Designing a minibinder against a DUF3558 domain-containing protein

The target is a DUF3558 domain-containing protein from Mycobacteriaceae.

Target sequence: MEDQFADRVYREEHMYRRLGILIVLVLVSAGCSRDASPPAAQSTASAPEASSSVAVGNPASENADIPDPCTLLSDTEVTGLTGRDIVQIDKDGGDTTASTRYCQWQQSGGQLAVFVTRTSPADFAITQAGTPSIPEIGDGAYWRDGHLFALVRRVQLDVYASGGDEQQNQAEAEQVAQALLPKVRGLS

Starting binder: MKELFASIDNPLADDPLYDYIIVFVLENGIAIGMYRVELPREKNEGKSDEEIKEIAKKEVLKYLSQ

The predicted pose of the binder on its target:
Amino acid sequence: MEDQFADRVYREEHMYRRLGILIVLVLVSAGCSRDASPPAAQSTASAPEASSSVAVGNPASENADIPDPCTLLSDTEVTGLTGRDIVQIDKDGGDTTASTRYCQWQQSGGQLAVFVTRTSPADFAITQAGTPSIPEIGDGAYWRDGHLFALVRRVQLDVYASGGDEQQNQAEAEQVAQALLPKVRGLS
Amino acid sequence: MKELFASIDNPLADDPLYDYIIVFVLENGIAIGMYRVELPREKNEGKSDEEIKEIAKKEVLKYLSQ
């Protein structure tokens, strides 16, 4: 016998407005202009071994790579990129060992949330499958279900923005992702 | 391995009857879904934001196990 604390749980899906307008995303599938050449697995990158970090013996390496995403954008950057004042900043428990870290800026009239996750190009491609690419952001990006996902080497950015209509939210998320690119490129 | 992250849905935070929580679900670092949870305030009165987020994560896990 379980306590019920929730009246409703459902997967975020495309929610049609009461106007009944089906948003036909005219997906210009122009993203496949050329087959990716085979992975350039090749180059005898004779990197000898990843040099064991001489500064610190066996650090908790993977945990140390993702900074608190709340520090990646200043308050001024957030308000400038979104046009909304910050009311409160929330983050998860601050676990530096987590493979995903996140920050939420609660705002007057909306919100911005950023997730930074370790990934790989192969895993990113699996998640993107079937969604048109936005190739000019990072190593590639896509928009799905209100989120902009962007790959930066071995890091995924996930930017959720709300407060406007879908086109405004996407444009805002893309601008935020662009601002984040230089701040996360050194992580991988 | 699933990782769940909850975020209060701020545009709806002033609703007097419900807390609305967005829960992101990742599997091995790959985003596999986003869920919404409607938690009635009268059943969850007195809980902190962190407690509300944890309840929402558990509700999503129950939903996924169906």

All structures and binding outcomes here are computed rather than measured.

1. A31P changes an alanine in the binder's third strand, whose contacts are unknown because the starting design cannot be placed reliably. The mutation makes predicted binding stronger, and this variant becomes the current lead. P31 rests against target H147 and F149, suggesting that its compact ring suits this aromatic patch.

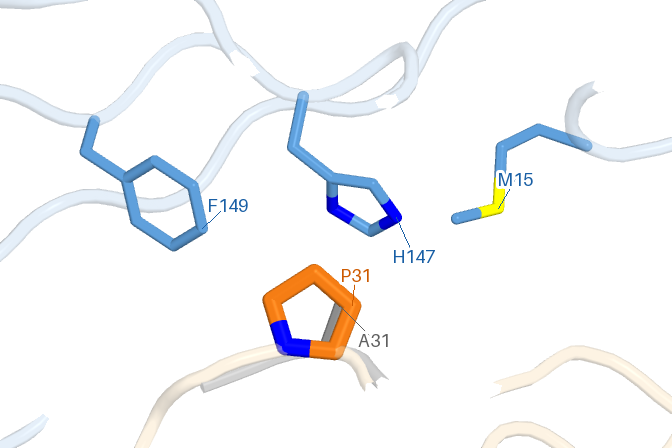
A31P near target H147 and F149, with the old binder overlaid on the new pose, the old side chain gray, the new orange and target residues blue. The close-ups each come from a single predicted structure, whose polar contacts are dashed; the text counts only contacts that most of the models share.

2. F24L replaces a second-strand phenylalanine that touches target F115. It makes for a worse predicted binder and is dropped. No dependable pose remains, perhaps because leucine lacks a broad aromatic face.

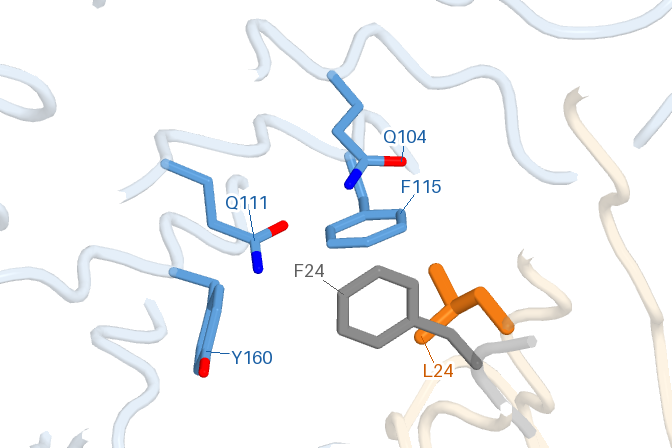
F24L near target F115 and Y160.

3. N10Q alters a loop residue touching target Q106, and F24K replaces the ring against target F115. Modelled association is disfavored relative to the current lead, and the pose becomes uncertain. A charge may suit the aromatic surface poorly, though neither mutation is isolated.

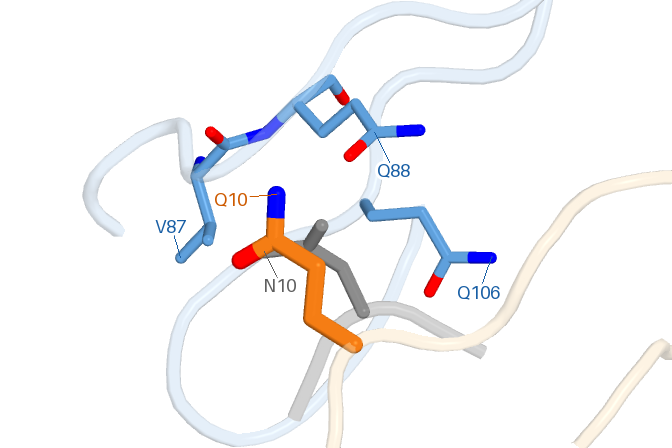
N10Q overlaid on the earlier pose, near target V87, Q88 and Q106.

4. M34E changes a third-strand methionine that touches target E12 and pairs with its backbone. The modelled variant looks like a far better binder and becomes the current lead. In a shifted pose, E34 keeps the pairing and hydrogen-bonds to target H14 and Y160, while binder S7 and I8 gain bonds to target Y102 and Q88. This wider rearrangement may outweigh the nearby like charge of target E12.

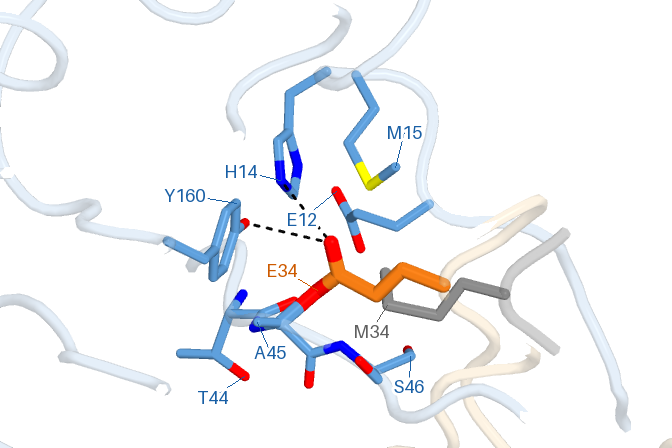
M34E near target E12, H14 and Y160.

5. I55L and E59P change helix residues lying against target F5 and A6, respectively. After both, the binder shows a large loss in predicted affinity and has no reliable placement. Proline may disrupt the helix, but the leucine could also contribute.

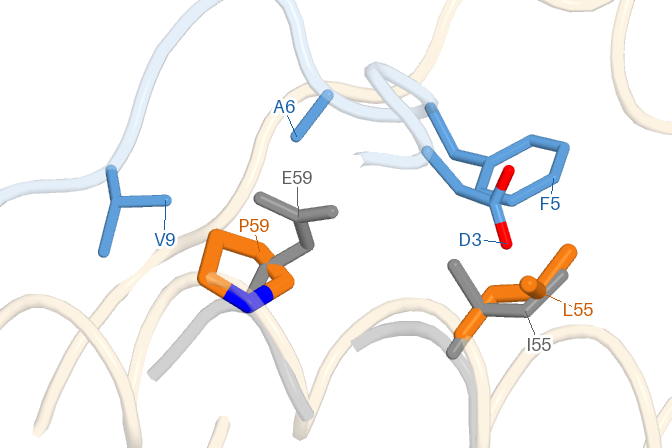
I55L and E59P overlaid on the earlier pose, near target F5 and A6.

6. D9N changes a first-strand residue grazing target Q106, and F24W enlarges the ring against target Y102, A113, F115 and Y160. Together they make predicted binding stronger, and both are kept. The pose shifts, and W24 trades target A113 for H147, while N9 still only grazes its neighbor. Broader aromatic packing is a plausible but unisolated cause.

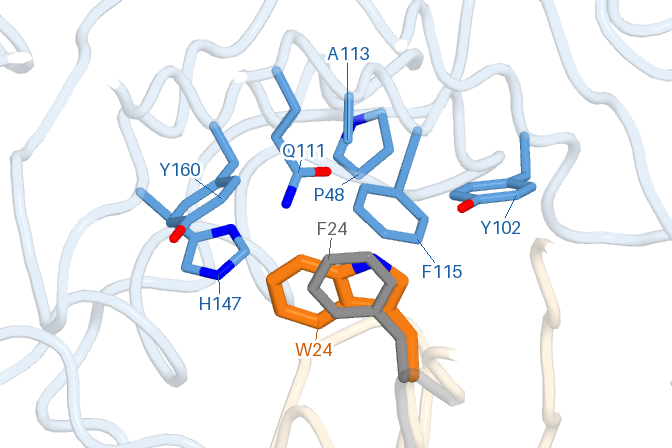
F24W near target Y102, F115, H147 and Y160.

7. N10Y replaces a loop asparagine that touches target V87 and shares a backbone hydrogen bond with target Q106. It makes for an essentially unchanged binder in the prediction and is not kept. The tyrosine lies against target Q88, and new third-strand contacts may offset those lost.

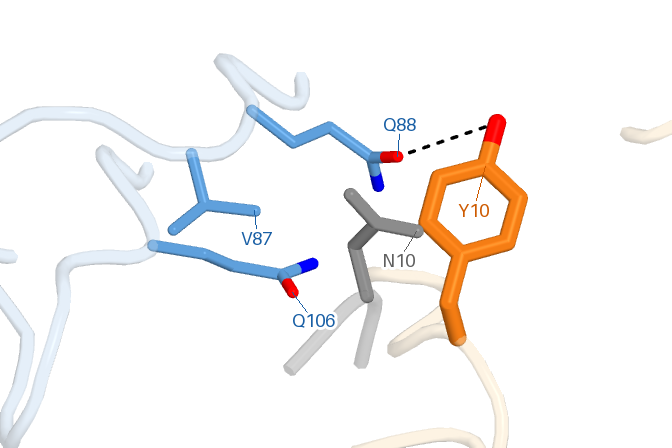
N10Y near target V87, Q88 and Q106.

8. E3K reverses the charge of a first-strand residue hydrogen-bonded to target S99 and T100, and Y35A removes a third-strand ring against target R11. Computed association is strongly disfavored relative to the current lead. Both new residues merely brush the target, and the shifted binder loses bonds to target D92 and Y102. Either mutation could have removed an anchor.

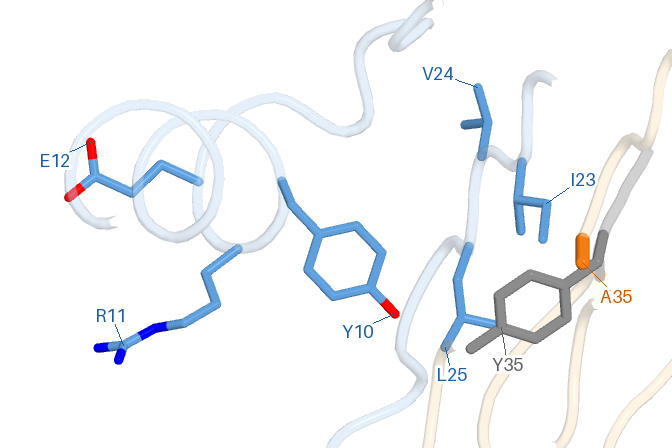
Y35A with target R11, I23, V24 and L25.

9. K43I replaces a loop lysine that skims target Q4. The modelled variant looks neither better nor worse, so the current lead stands. I43 settles against target F5, but binder N10 loses target V87, and the gains and losses may cancel.

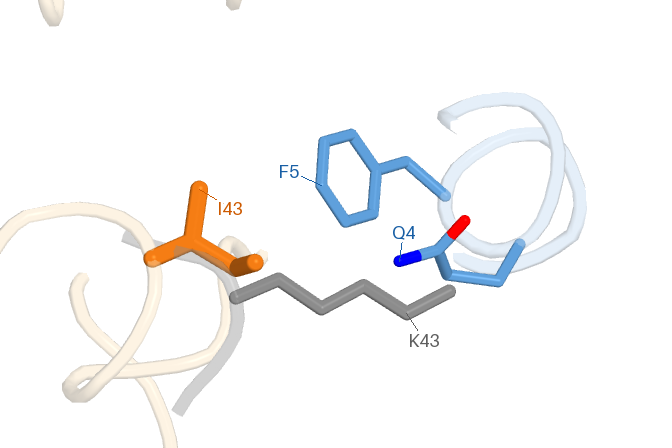
K43I near target Q4 and F5.

10. W24F shrinks the ring against target Y102, F115, H147 and Y160, and E38W replaces a third-strand residue paired with the backbone of target D7 and R8. Afterward, the binder shows a large loss in expected affinity. The pose shifts, F24 misses target H147, and W38 only grazes target Y10. Lost strand pairing and reduced aromatic contact may both matter.

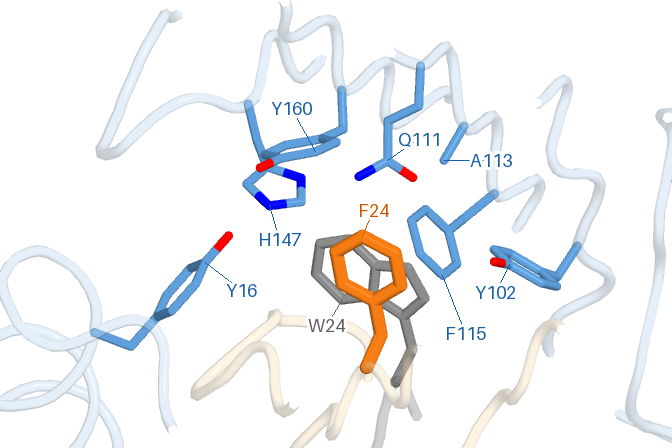
W24F near target Y102, F115, H147 and Y160.

11. W24H puts a smaller, polar ring in that same aromatic patch, and R36S shortens a third-strand residue that touches and pairs with target Y10. They make predicted binding much weaker. H24 loses target H147 but hydrogen-bonds to target Q104, while S36 keeps its pairing and bonds to target E12. The added bonds apparently cannot replace what the larger side chains supply.

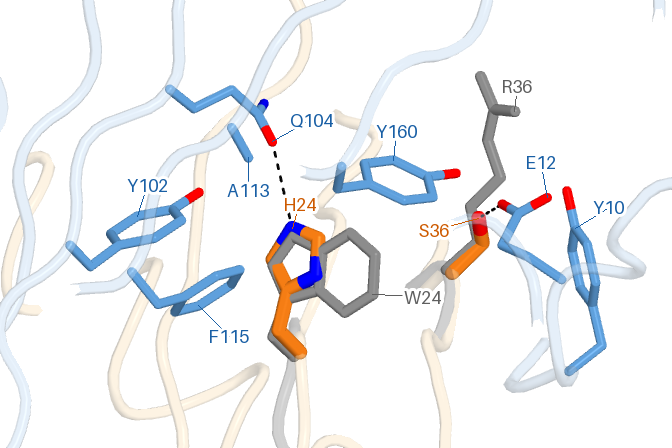
W24H and R36S near target Y10, E12, Q104 and F115.

12. Y63N changes a helix tyrosine resting on target V9. It makes for a binder predicted to be about the same, and is not kept. N63 still touches that valine, so the ring seems dispensable.

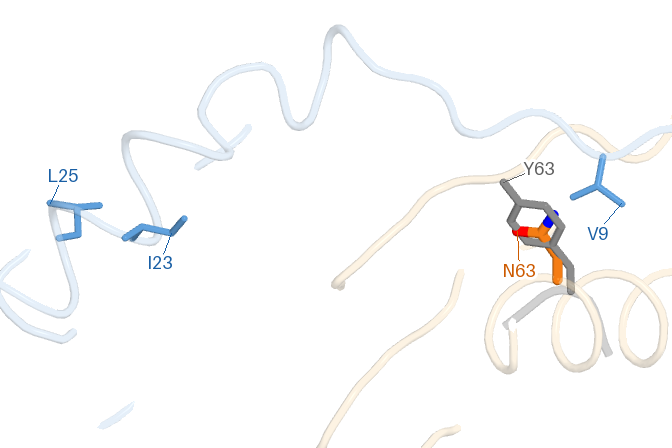
Y63N near target V9.

13. A6I enlarges a first-strand residue with a backbone hydrogen bond to target D92, and K43F replaces the loop lysine skimming target Q4. Predicted association is strongly disfavored relative to the current lead. F43 meets target Q4 and F5, while I6 touches target D92 but bonds to target Y102 instead. Binder S7 and I8 lose bonds to target Y102 and Q88, suggesting a disturbed first strand, though neither mutation is tested alone.

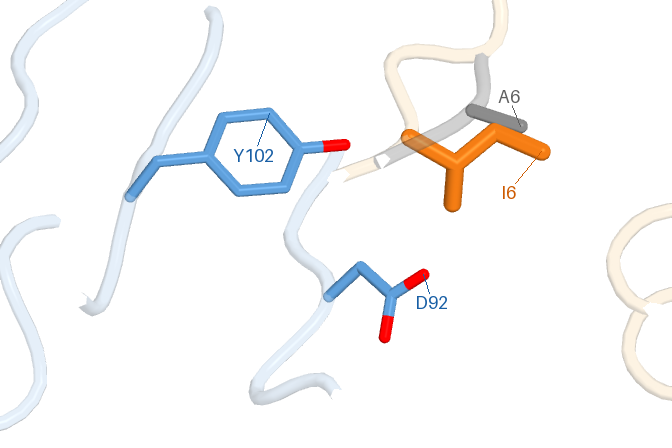
A6I near target D92 and Y102.

14. Y18Q changes a loop tyrosine hydrogen-bonded to target D7, and E34M restores methionine where glutamate pairs with target E12 and bonds to target Q111. The modelled variant looks like a better binder and becomes the current lead. Q18 makes no lasting contact, while M34 keeps the pairing and touches target Y160. Nonpolar packing may suit the present pose, although glutamate was favored in the earlier one, or the gain may come from Y18Q.

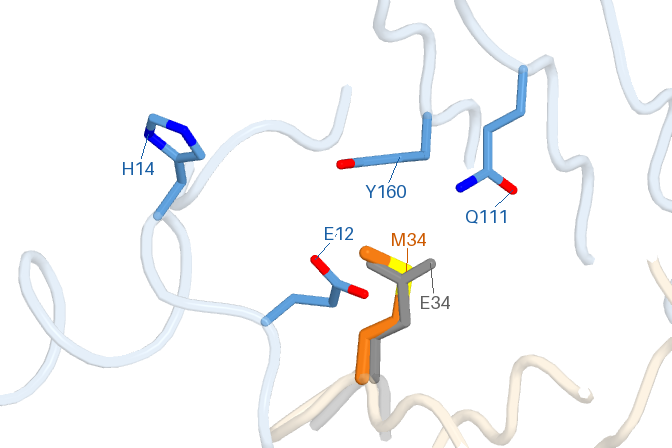
E34M near target E12, Q111 and Y160.

15. P31K replaces the third-strand proline against target H147, F149 and D158. After it, the binder shows a large loss in predicted affinity. K31 forms a salt bridge with target E13 and hydrogen-bonds to target H147, but leaves target F149 and D158 as the pose shifts. Compact packing seems to count for more here than polar bonds.

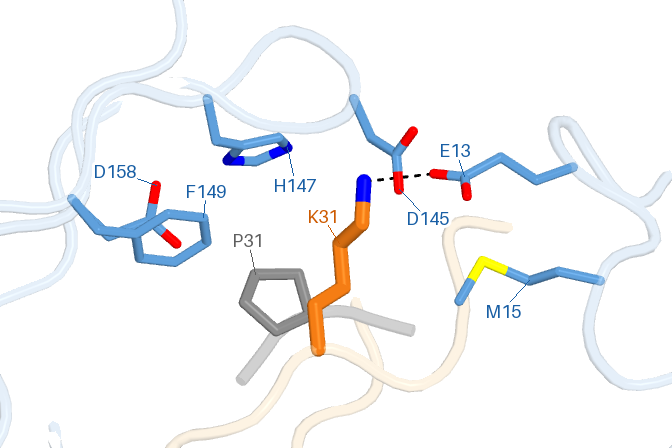
P31K near target E13, H147, F149 and D158.

16. F5L and S7R change the first strand, where binder F5 touches target D92, G93, T100, Y102 and F115, and binder S7 hydrogen-bonds to target Y102 and Q104. They make predicted binding much weaker, leaving no trustworthy pose. Losing the ring, crowding the serine's site, or both could be responsible.

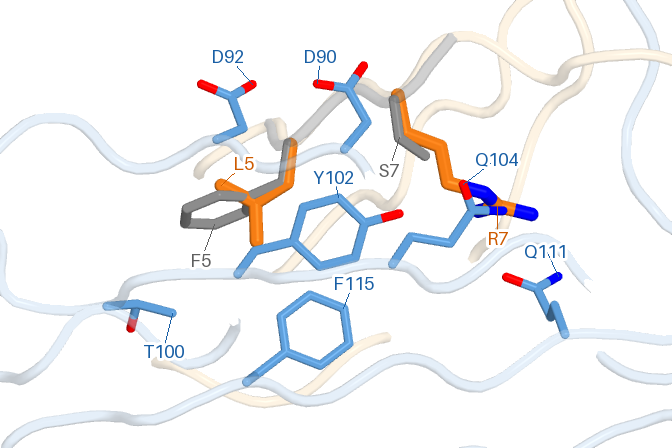
F5L and S7R overlaid on the earlier pose, near target Y102, Q104 and F115.

The best design is variant 14, which carries D9N, Y18Q, F24W and A31P and is predicted to bind far better than the start.

Final binder: MKELFASINNPLADDPLQDYIIVWVLENGIPIGMYRVELPREKNEGKSDEEIKEIAKKEVLKYLSQ

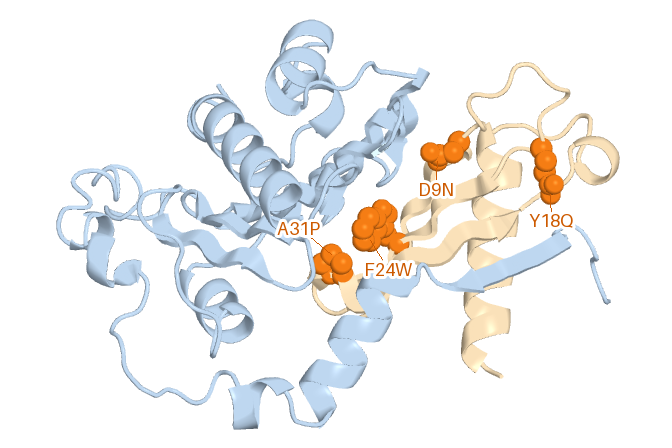
The final complex, with the target pale blue, the binder pale orange and side chains that differ from the start as orange spheres.

The predictions favor a binder that covers the target's aromatic surface while preserving backbone pairing. The clearest preference is proline at binder position 31, against target H147 and F149. Position 24 favors a large aromatic side chain, probably tryptophan, against target Y102, F115, H147 and Y160. Binder positions 34, 36 and 38 pair with the target backbone between D7 and E12, and both methionine and glutamate preserve this at 34.

Paired mutations suggest, less firmly, keeping the binder's aromatic F5 and Y35, small A6, and hydrogen-bonding E3 and S7. Binder positions 10, 43 and 63 tolerate the single mutations tried. The predictions argue against lysine at 31 and leucine at 24, and more tentatively against polar residues at 24, proline in the helix, and bulk at 6, 7 or 38. They give little reason to trade established packing or strand pairing for an extra polar bond.